Q: The target is bacterial aspartate 1-decarboxylase: MFRTMLGGKIHRATVTEADLNYVGSITVDQDLLDAAGIYPNEKVAIVNNNNGERFETYTIAGKRGSGVICLNGAAARLVQKGDIVIIMSYVQLSEPEIAAHEPKVVLVDGNNKIRDIISYEPPHTVL

The starting nanobody, numbered sequentially, is: DVQLQASGGGSVQAGGSLRLSCVASQNILRLGVMGWYRQVPGSQRERVALISRSQTVYAGSVEGRFTISRDNAKNSIYLQMNNLKPEDSAVYYCRATRRRFYWGQGTQVTVSS

A model of the two together, with the target as the first chain:
């Protein structure tokens, strides 16, 4: 039996550009993709914390170290520059694989630079 | 899977220097973000330094004193620790991220005043 599990997550990244005039996708700094274990062209789910929109698209690798998070094409209608998004990949794991699975959660600063990579978000008493 | 071997720890007086090494069993360009963490007894591991292909990141308490680097030909990362302080005493672990997190064995650093 296979289960769909969180593979990687880029947590609360800032949208740097929304470009209606290009092919539908999300361009992500490739260092962030690597840190989250997400391949170029991989399907990702995106949640926009500012407006509550949820959608799926595929990734394009952006320049390493640029901090780019650019939504292109129709996806650009679901965000504004400066919005905070969560980008998630999901993996299909067999039950034996689940026991050793550690999702990669990438924490970023306001410039979308990596601060840390953790395996889960511990419970907090504050929001 | 990935094996990481950390070394270079030891005892040193405050103000001294040490260089930690971490050798990977695989090509480090394929190991994602690598770094150094440290842990004192009773506390959780804390980030010391990270290195990606494009940037380095440091804990505020070590910035300006510690330098992370890598040597792709030797499949190694390093932590040059200068101007060591007693509060830097800890077990230091290297880490790689790929399909999951991979940790090296710790190497003890002890800084006496």
């Amino acid at each position: 039996m296979f289960r769909t599990m969180l593979g990687g997550k880029i947590h609360r990244a800032t949208v740097t550009e929304a470009d209606l005039n290009y092919v539908g996708s999300i361009t992500v700094d490739q260092d962030l993709l690597d840190a989250a274990g997400i391949y170029p062209n991989e399907k990702v789910a995106i949640v926009n914390n500012n407006n509550g929109e949820r959608f799926e698209t595929y990734t394009i690798a952006g320049k390493r170290g640029s901090g780019v998070i650019c939504l292109n094409g129709a996806a650009a209608r679901l965000v504004q520059k400066g919005d905070i998004v969560i980008i998630m990949s999901y993996v299909q794991l067999s039950e034996p694989e689940i026991a050793a699975h550690e999702p990669k959660v990438v924490l970023v600063d306001g410039n979308n630079k990596i601060r840390d990579i953790i395996s889960y978000e511990p419970p907090h008493t504050v929001l | 899977d990935v094996q990481l071997q950390a070394s270079g720890g030891g005892s040193v007086q405050a103000g001294g220097s040490l260089r930690l090494s971490c050798v990977a069993s695989q090509n480090i360009l394929r190991l994602g973000v690598m770094g150094w963490y440290r842990q004192v007894p009773g506390s959780q591991r804390e980030r010391v330094a990270l290195i990606s292909r494009s940037q380095t990141v440091y804990a505020g308490s070590v910035e300006g004193r510690f330098t992370i680097s890598r040597d792709n030909a030797k499949n190694s990362i390093y932590l040059q620790m200068n101007n060591l302080k007693p509060e830097d005493s800890a077990v230091y672990y290297c880490r790689a991220t790929r399909r999951r997190f991979y940790w090296g064995q710790g190497t003890q650093v002890t800084v006496s005043s």

A: All structures and binding effects here come from computational prediction, not laboratory measurement.

Q: In the binder, V33 (CDR1) rests on target A35 and I117, V57 (CDR2) grazes target I114 and R115, and T97 (CDR3) grazes target K104 and I117. Could V33A+V57D+T97V boost predicted affinity?

A: No, predicted binding falls sharply, with no reliable pose. Alanine may leave a gap in the hydrophobic contact, and aspartate may be costly to bury, but the substitutions cannot be judged separately.

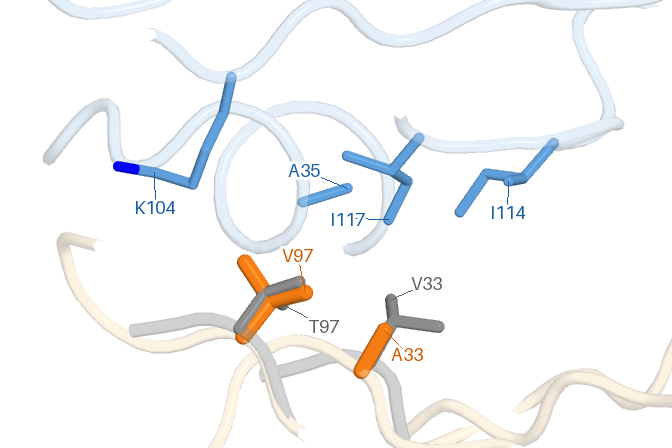
T97V and V33A overlaid on the parent's pose near target A35, K104 and I117, with old side chains gray, new ones orange and target residues blue. Throughout, dashed lines are the polar contacts of just the one model drawn; the text counts only contacts that most of the models share.

Q: Binder R95, in CDR3, hydrogen-bonds to the backbone of target I117. Should V33M+V57Y+R95L be considered a predicted gain-of-binding variant?

A: No, modelled binding is about neutral, so the starting design remains the parent sequence. M33 keeps target I117 and L95 has no stable contact. Y57 hydrogen-bonds to target D31 and lies against target K113 and I114, perhaps offsetting the losses.

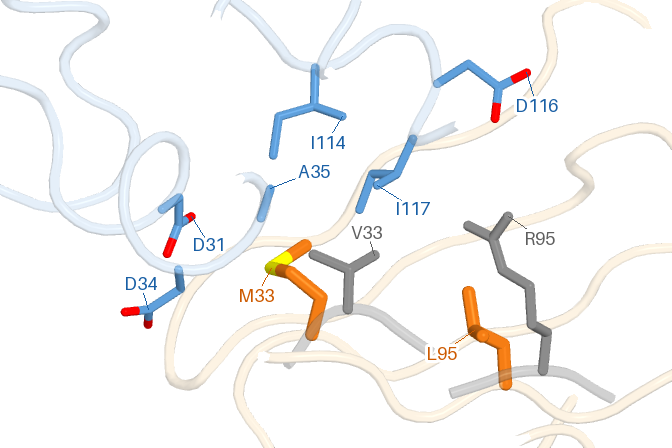
V33M and R95L near target A35, D116 and I117.

Q: Claim: R95F alone, replacing that same hydrogen-bond donor, is expected to bind better than the parent sequence. Agree or disagree?

A: Disagree; it is predicted to bind far worse, and the pose becomes uncertain. Leucine also lacked the bond and was tolerated alongside other substitutions, so the ring's rigid bulk may add to the damage.

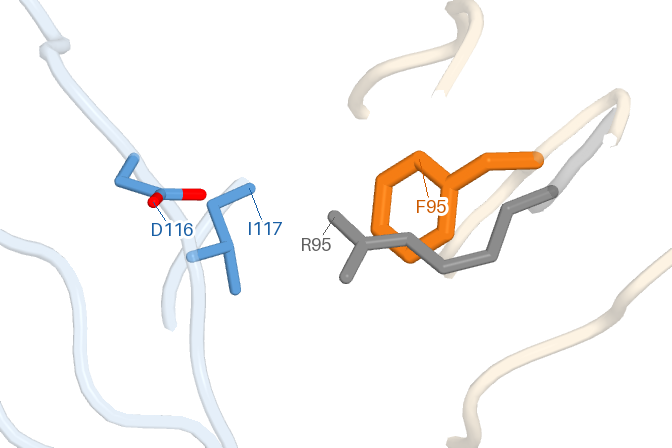
R95F near target D116 and I117.

Q: Binder R100, in CDR3, leans on target E102, and V33 on target A35 and I117. Could V33F+R100I strengthen modelled binding?

A: No, it is predicted to reduce binding. F33 additionally reaches target I114, but I100 only skims the surface, and binder S52 and S54 lose hydrogen bonds to target D31. The ring may be displacing CDR2.

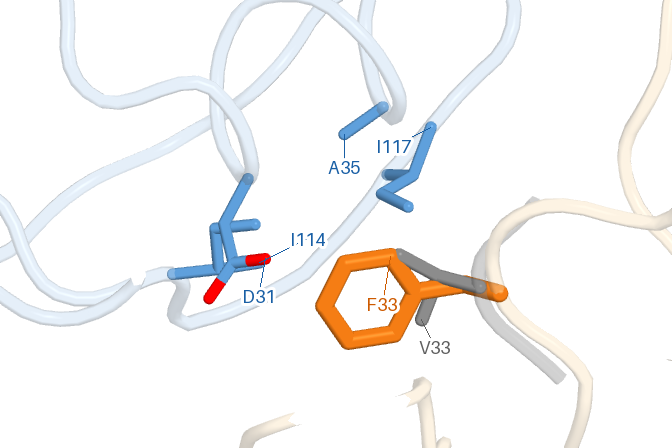
V33F near target D31, A35, I114 and I117.

Q: Binder S52, in CDR2, hydrogen-bonds to target D31, T97 grazes target K104 and I117, and R100 meets target E102. Is S52T+T97V+R100H a predicted gain-of-binding variant?

A: Yes, it gains predicted binding and becomes the parent sequence. T52 keeps the bond, V97 settles against target K104 and I117, and H100 has no lasting contact. Binder R95 gains a salt bridge to target D116. Valine's extra methyl plausibly suits the nonpolar I117, though no substitution is isolated.

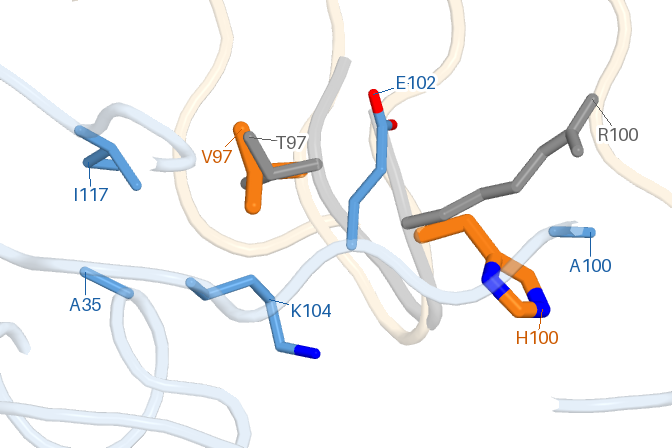
T97V and R100H near target E102, K104 and I117.

Q: Binder Q55, in CDR2, touches target K113 and bonds to the target I114 backbone. In CDR3, R98 brushes target G37 and K104, and R99's backbone bonds to K104. Claim: Q55N+R98Y+R99Y is predicted to bind better.

A: Disagree; modelled binding is worse. Y99 keeps the backbone bond and adds target Y39, but Y98 finds no steady partner and the shorter N55 makes only glancing contact. Binder T52 and S54 lose bonds to target D31, so CDR2 may sit less securely.

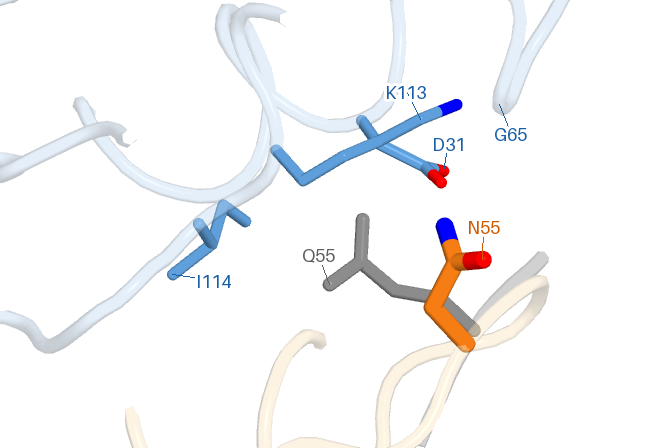
Q55N near target D31, G65, K113 and I114.

Q: Binder T52 and S54 hydrogen-bond to target D31, and S54 also contacts target R64 and G65. R99 holds target K104 through its backbone. Could T52N+S54I+R99N raise computed affinity?

A: No, expected binding drops steeply, and no dependable pose emerges. Isoleucine puts nonpolar bulk where a small hydroxyl met a charged patch, which is a plausible but unconfirmed cause.

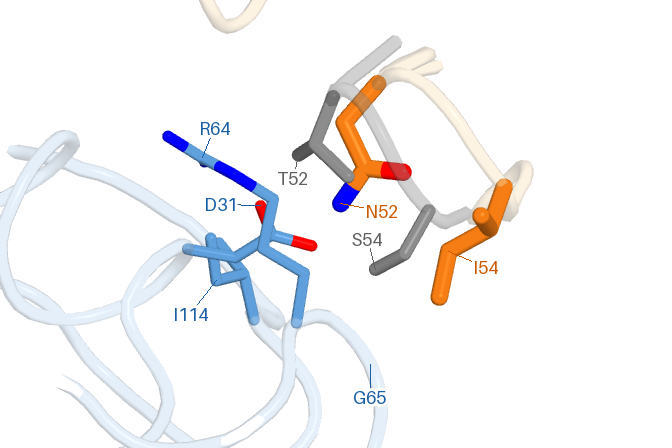
S54I and T52N near target D31, R64 and G65.

Q: Binder G32, in CDR1, has no steady contact, while F101, in CDR3, lies across target E102, K104 and I117 to S119. Does G32N+R99P+F101Y count as a gain?

A: No, it loses predicted binding. N32 stays unengaged, and P99 retains the backbone bond to target K104. Y101 bonds to the backbone of target P103 and I118, but binder R95 loses its salt bridge to target D116. Accommodating the hydroxyl may shift CDR3.

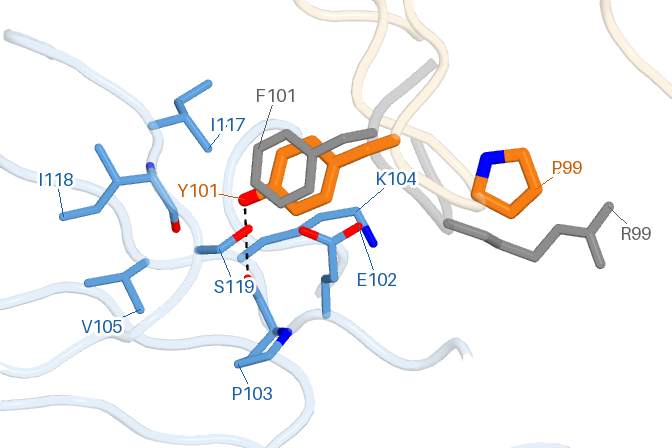
F101Y and R99P near target P103, K104 and I118.

Q: Claim: T52F+F101Y, changing the hydroxyl at target D31 and the ring at target I117, improves modelled binding.

A: Disagree; the prediction is much worse. Y101 makes the same backbone bonds as before. F52 presses on target D31 and I114, and binder S54 loses its bonds to D31, although binder R53 gains a salt bridge there. The ring probably crowds this polar spot, but tyrosine may share the blame.

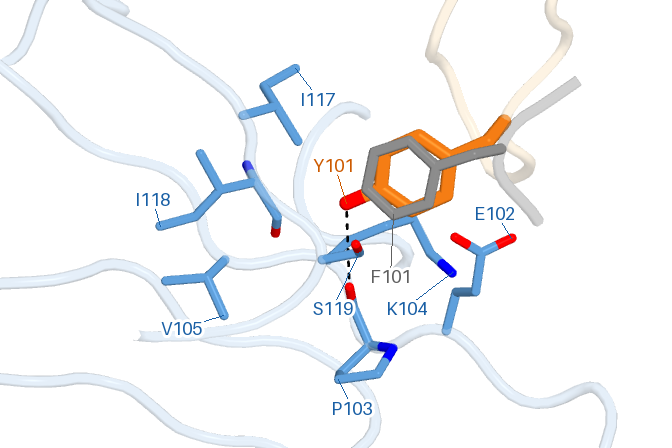
F101Y near target P103, K104 and I118.

Q: Binder L50, in CDR2, lightly touches target I114 to D116, T52 bonds to target D31, and R98 brushes target G37 and K104. Could L50M+T52S+R98L boost predicted binding?

A: No, it is expected to weaken it. M50 rests on target D116 and L98's backbone bonds to target K104, but S52 has no stable contact and binder V33 loses target A35. Serine bonded to D31 in the starting design, so its loss here may depend on the other substitutions.

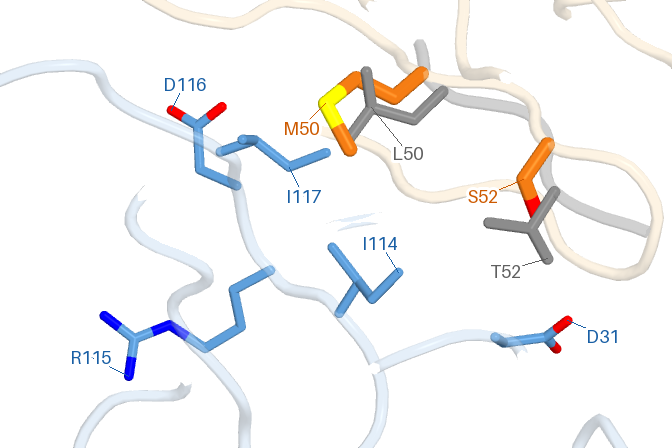
L50M and T52S near target D31 and D116.

Q: Binder V33 and V97 both cover target I117, and Q55 contacts target K113 and I114. Should V33M+Q55Y+V97E be considered a gain?

A: No, it suffers a large predicted loss and has no trustworthy pose. M33 was tolerated earlier, which points toward the other substitutions. Glutamate's charge should suit target I117 poorly, even with target K104 nearby.

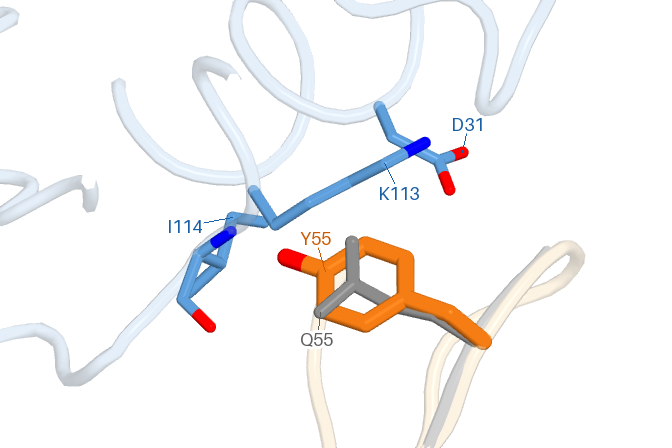
Q55Y overlaid on the parent's pose near target D31, K113 and I114.

Q: Claim: V33Y+T52R, enlarging the residues at target A35 and D31, makes a better predicted binder.

A: Disagree; computed binding is far worse. Y33 extends to target I114. R52 forms a salt bridge with target D34 but approaches the like-charged target R64, and binder S54 loses target D31 and R64. Crowding and repulsion may outweigh the new ion pair.

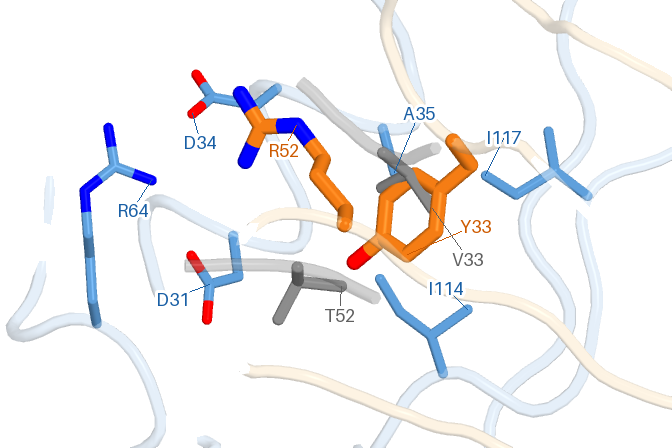
V33Y and T52R near target D34, A35, R64 and I114.

Q: Binder R99 bonds to target K104 through its backbone. Could R99Y alone increase expected affinity?

A: No, predicted binding stays about level, and the parent sequence is kept. Y99 preserves that bond, which needs no particular side chain, and lies on target G37 and Y39. Binder R98 gains a salt bridge to target D34 while R95 loses its own to target D116, possibly an even trade.

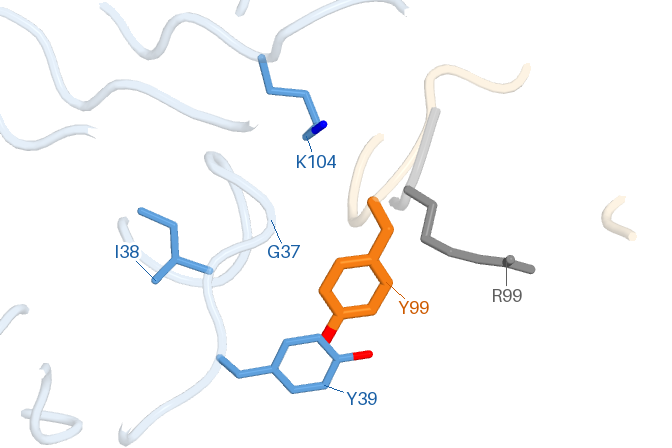
R99Y near target G37, Y39 and K104.

Q: Binder L50 skims target I114 to D116, and V57 rests on target R115. Is L50Y+V57T a predicted gain-of-binding variant?

A: No, it loses heavily in the prediction. Y50 hydrogen-bonds to target D116 and T57 to the target I114 backbone, yet binder R95's salt bridge to D116 disappears. Tyrosine may compete for that carboxylate or simply be too large.

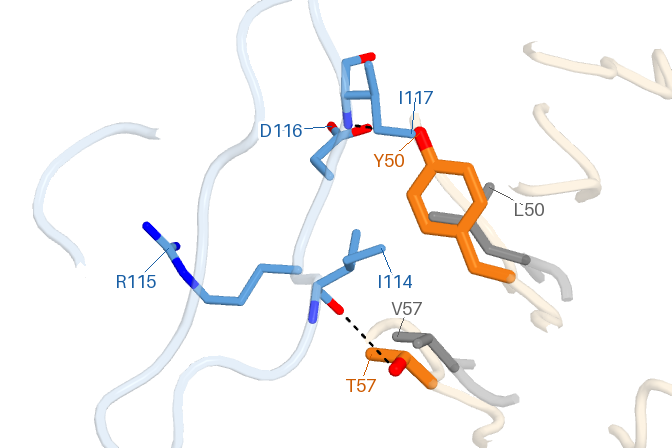
L50Y and V57T near target I114, R115 and D116.

Q: Binder G32 lacks a steady partner, and Q55 contacts target K113 and I114. Claim: G32P+Q55N is expected to bind better than the parent sequence.

A: Agree; it is predicted to bind better and becomes the parent sequence. P32 sits against target D34, and binder H100 and F101 gain hydrogen bonds to target A100 and E102. N55 makes only light contact, and binder T52 lets go of target D31. Proline may stiffen CDR1 in a useful shape, though its effect is not isolated.

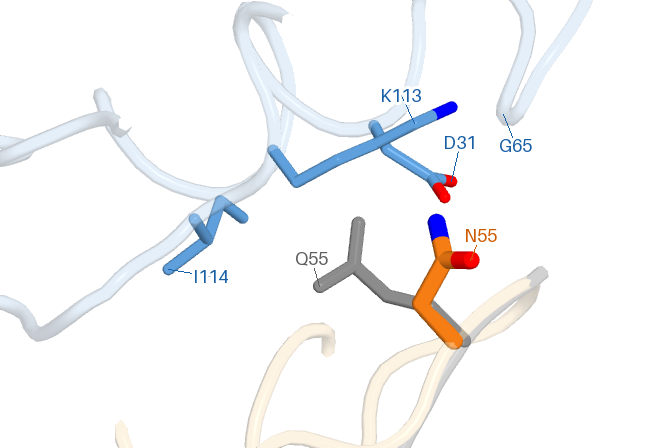
Q55N near target D31, G65, K113 and I114.

Q: Binder R98 now bonds to target K104 through its backbone. Could R98Y boost computed affinity?

A: Yes, it is predicted to boost binding, and it is kept. Y98 lies against target D34, binder P32 extends to target D31 and A35, and L50 meets target D116, though some other contacts fade. The ring may help seat the binder on this helix. Y98 had no steady partner in the earlier design lacking P32, so its benefit probably depends on context.

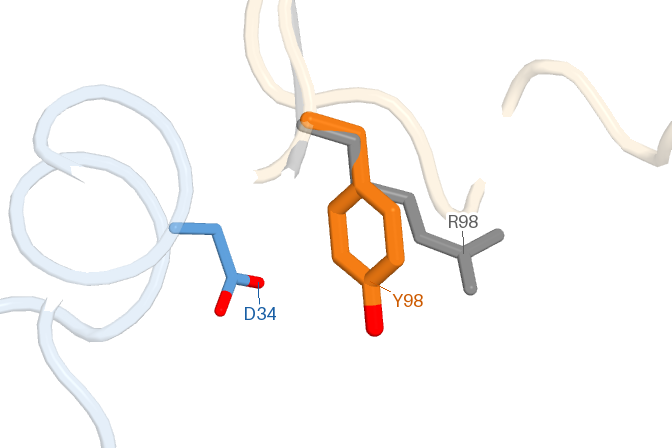
R98Y near target D34, with the previous binder overlaid on the new pose.

Q: Which design is best overall?

A: The one carrying G32P+S52T+Q55N+T97V+R98Y+R100H, predicted to bind far better than the start, with a confidently modelled interface: DVQLQASGGGSVQAGGSLRLSCVASQNILRLPVMGWYRQVPGSQRERVALITRSNTVYAGSVEGRFTISRDNAKNSIYLQMNNLKPEDSAVYYCRAVYRHFYWGQGTQVTVSS

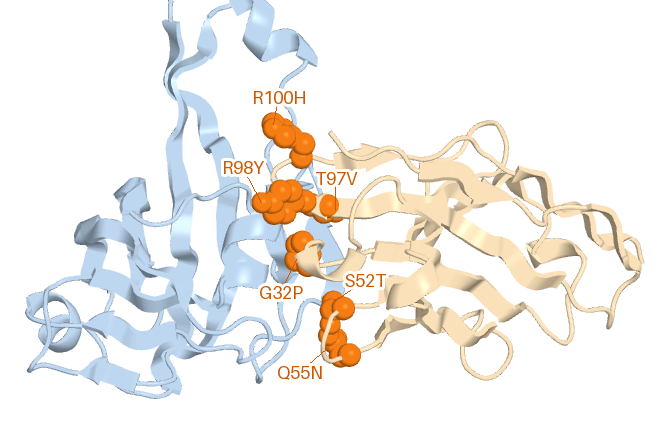
The whole final complex, with the target pale blue, the binder pale orange and side chains that differ from the start as orange spheres.

Q: What does this target want from a binder?

A: The predictions favor a grip on the target strand from R115 to I118. Binder Y37 and R95 supply polar partners for target D116, while R47 and R95 bond to the strand's backbone. Compact, nonpolar V33 and V97 cover target I117, with F101 alongside.

On the target helix at D31 to A35, they favor proline at binder 32 and tyrosine at 98, with R53 and R99 pairing with target D31 and D34. Position 99 tolerates tyrosine, and binder 52 and 54 fare best when small and polar, even though their bonds to D31 are absent from the final model.

The clearest thing to avoid is phenylalanine at binder 95. Designs with aromatics at 33, 50 or 52, arginine at 52, acids at 57 or 97, or tyrosine at 101 also lose predicted binding, though always alongside other substitutions. An added hydrogen bond or salt bridge seems worth little when it unsettles the surrounding fit.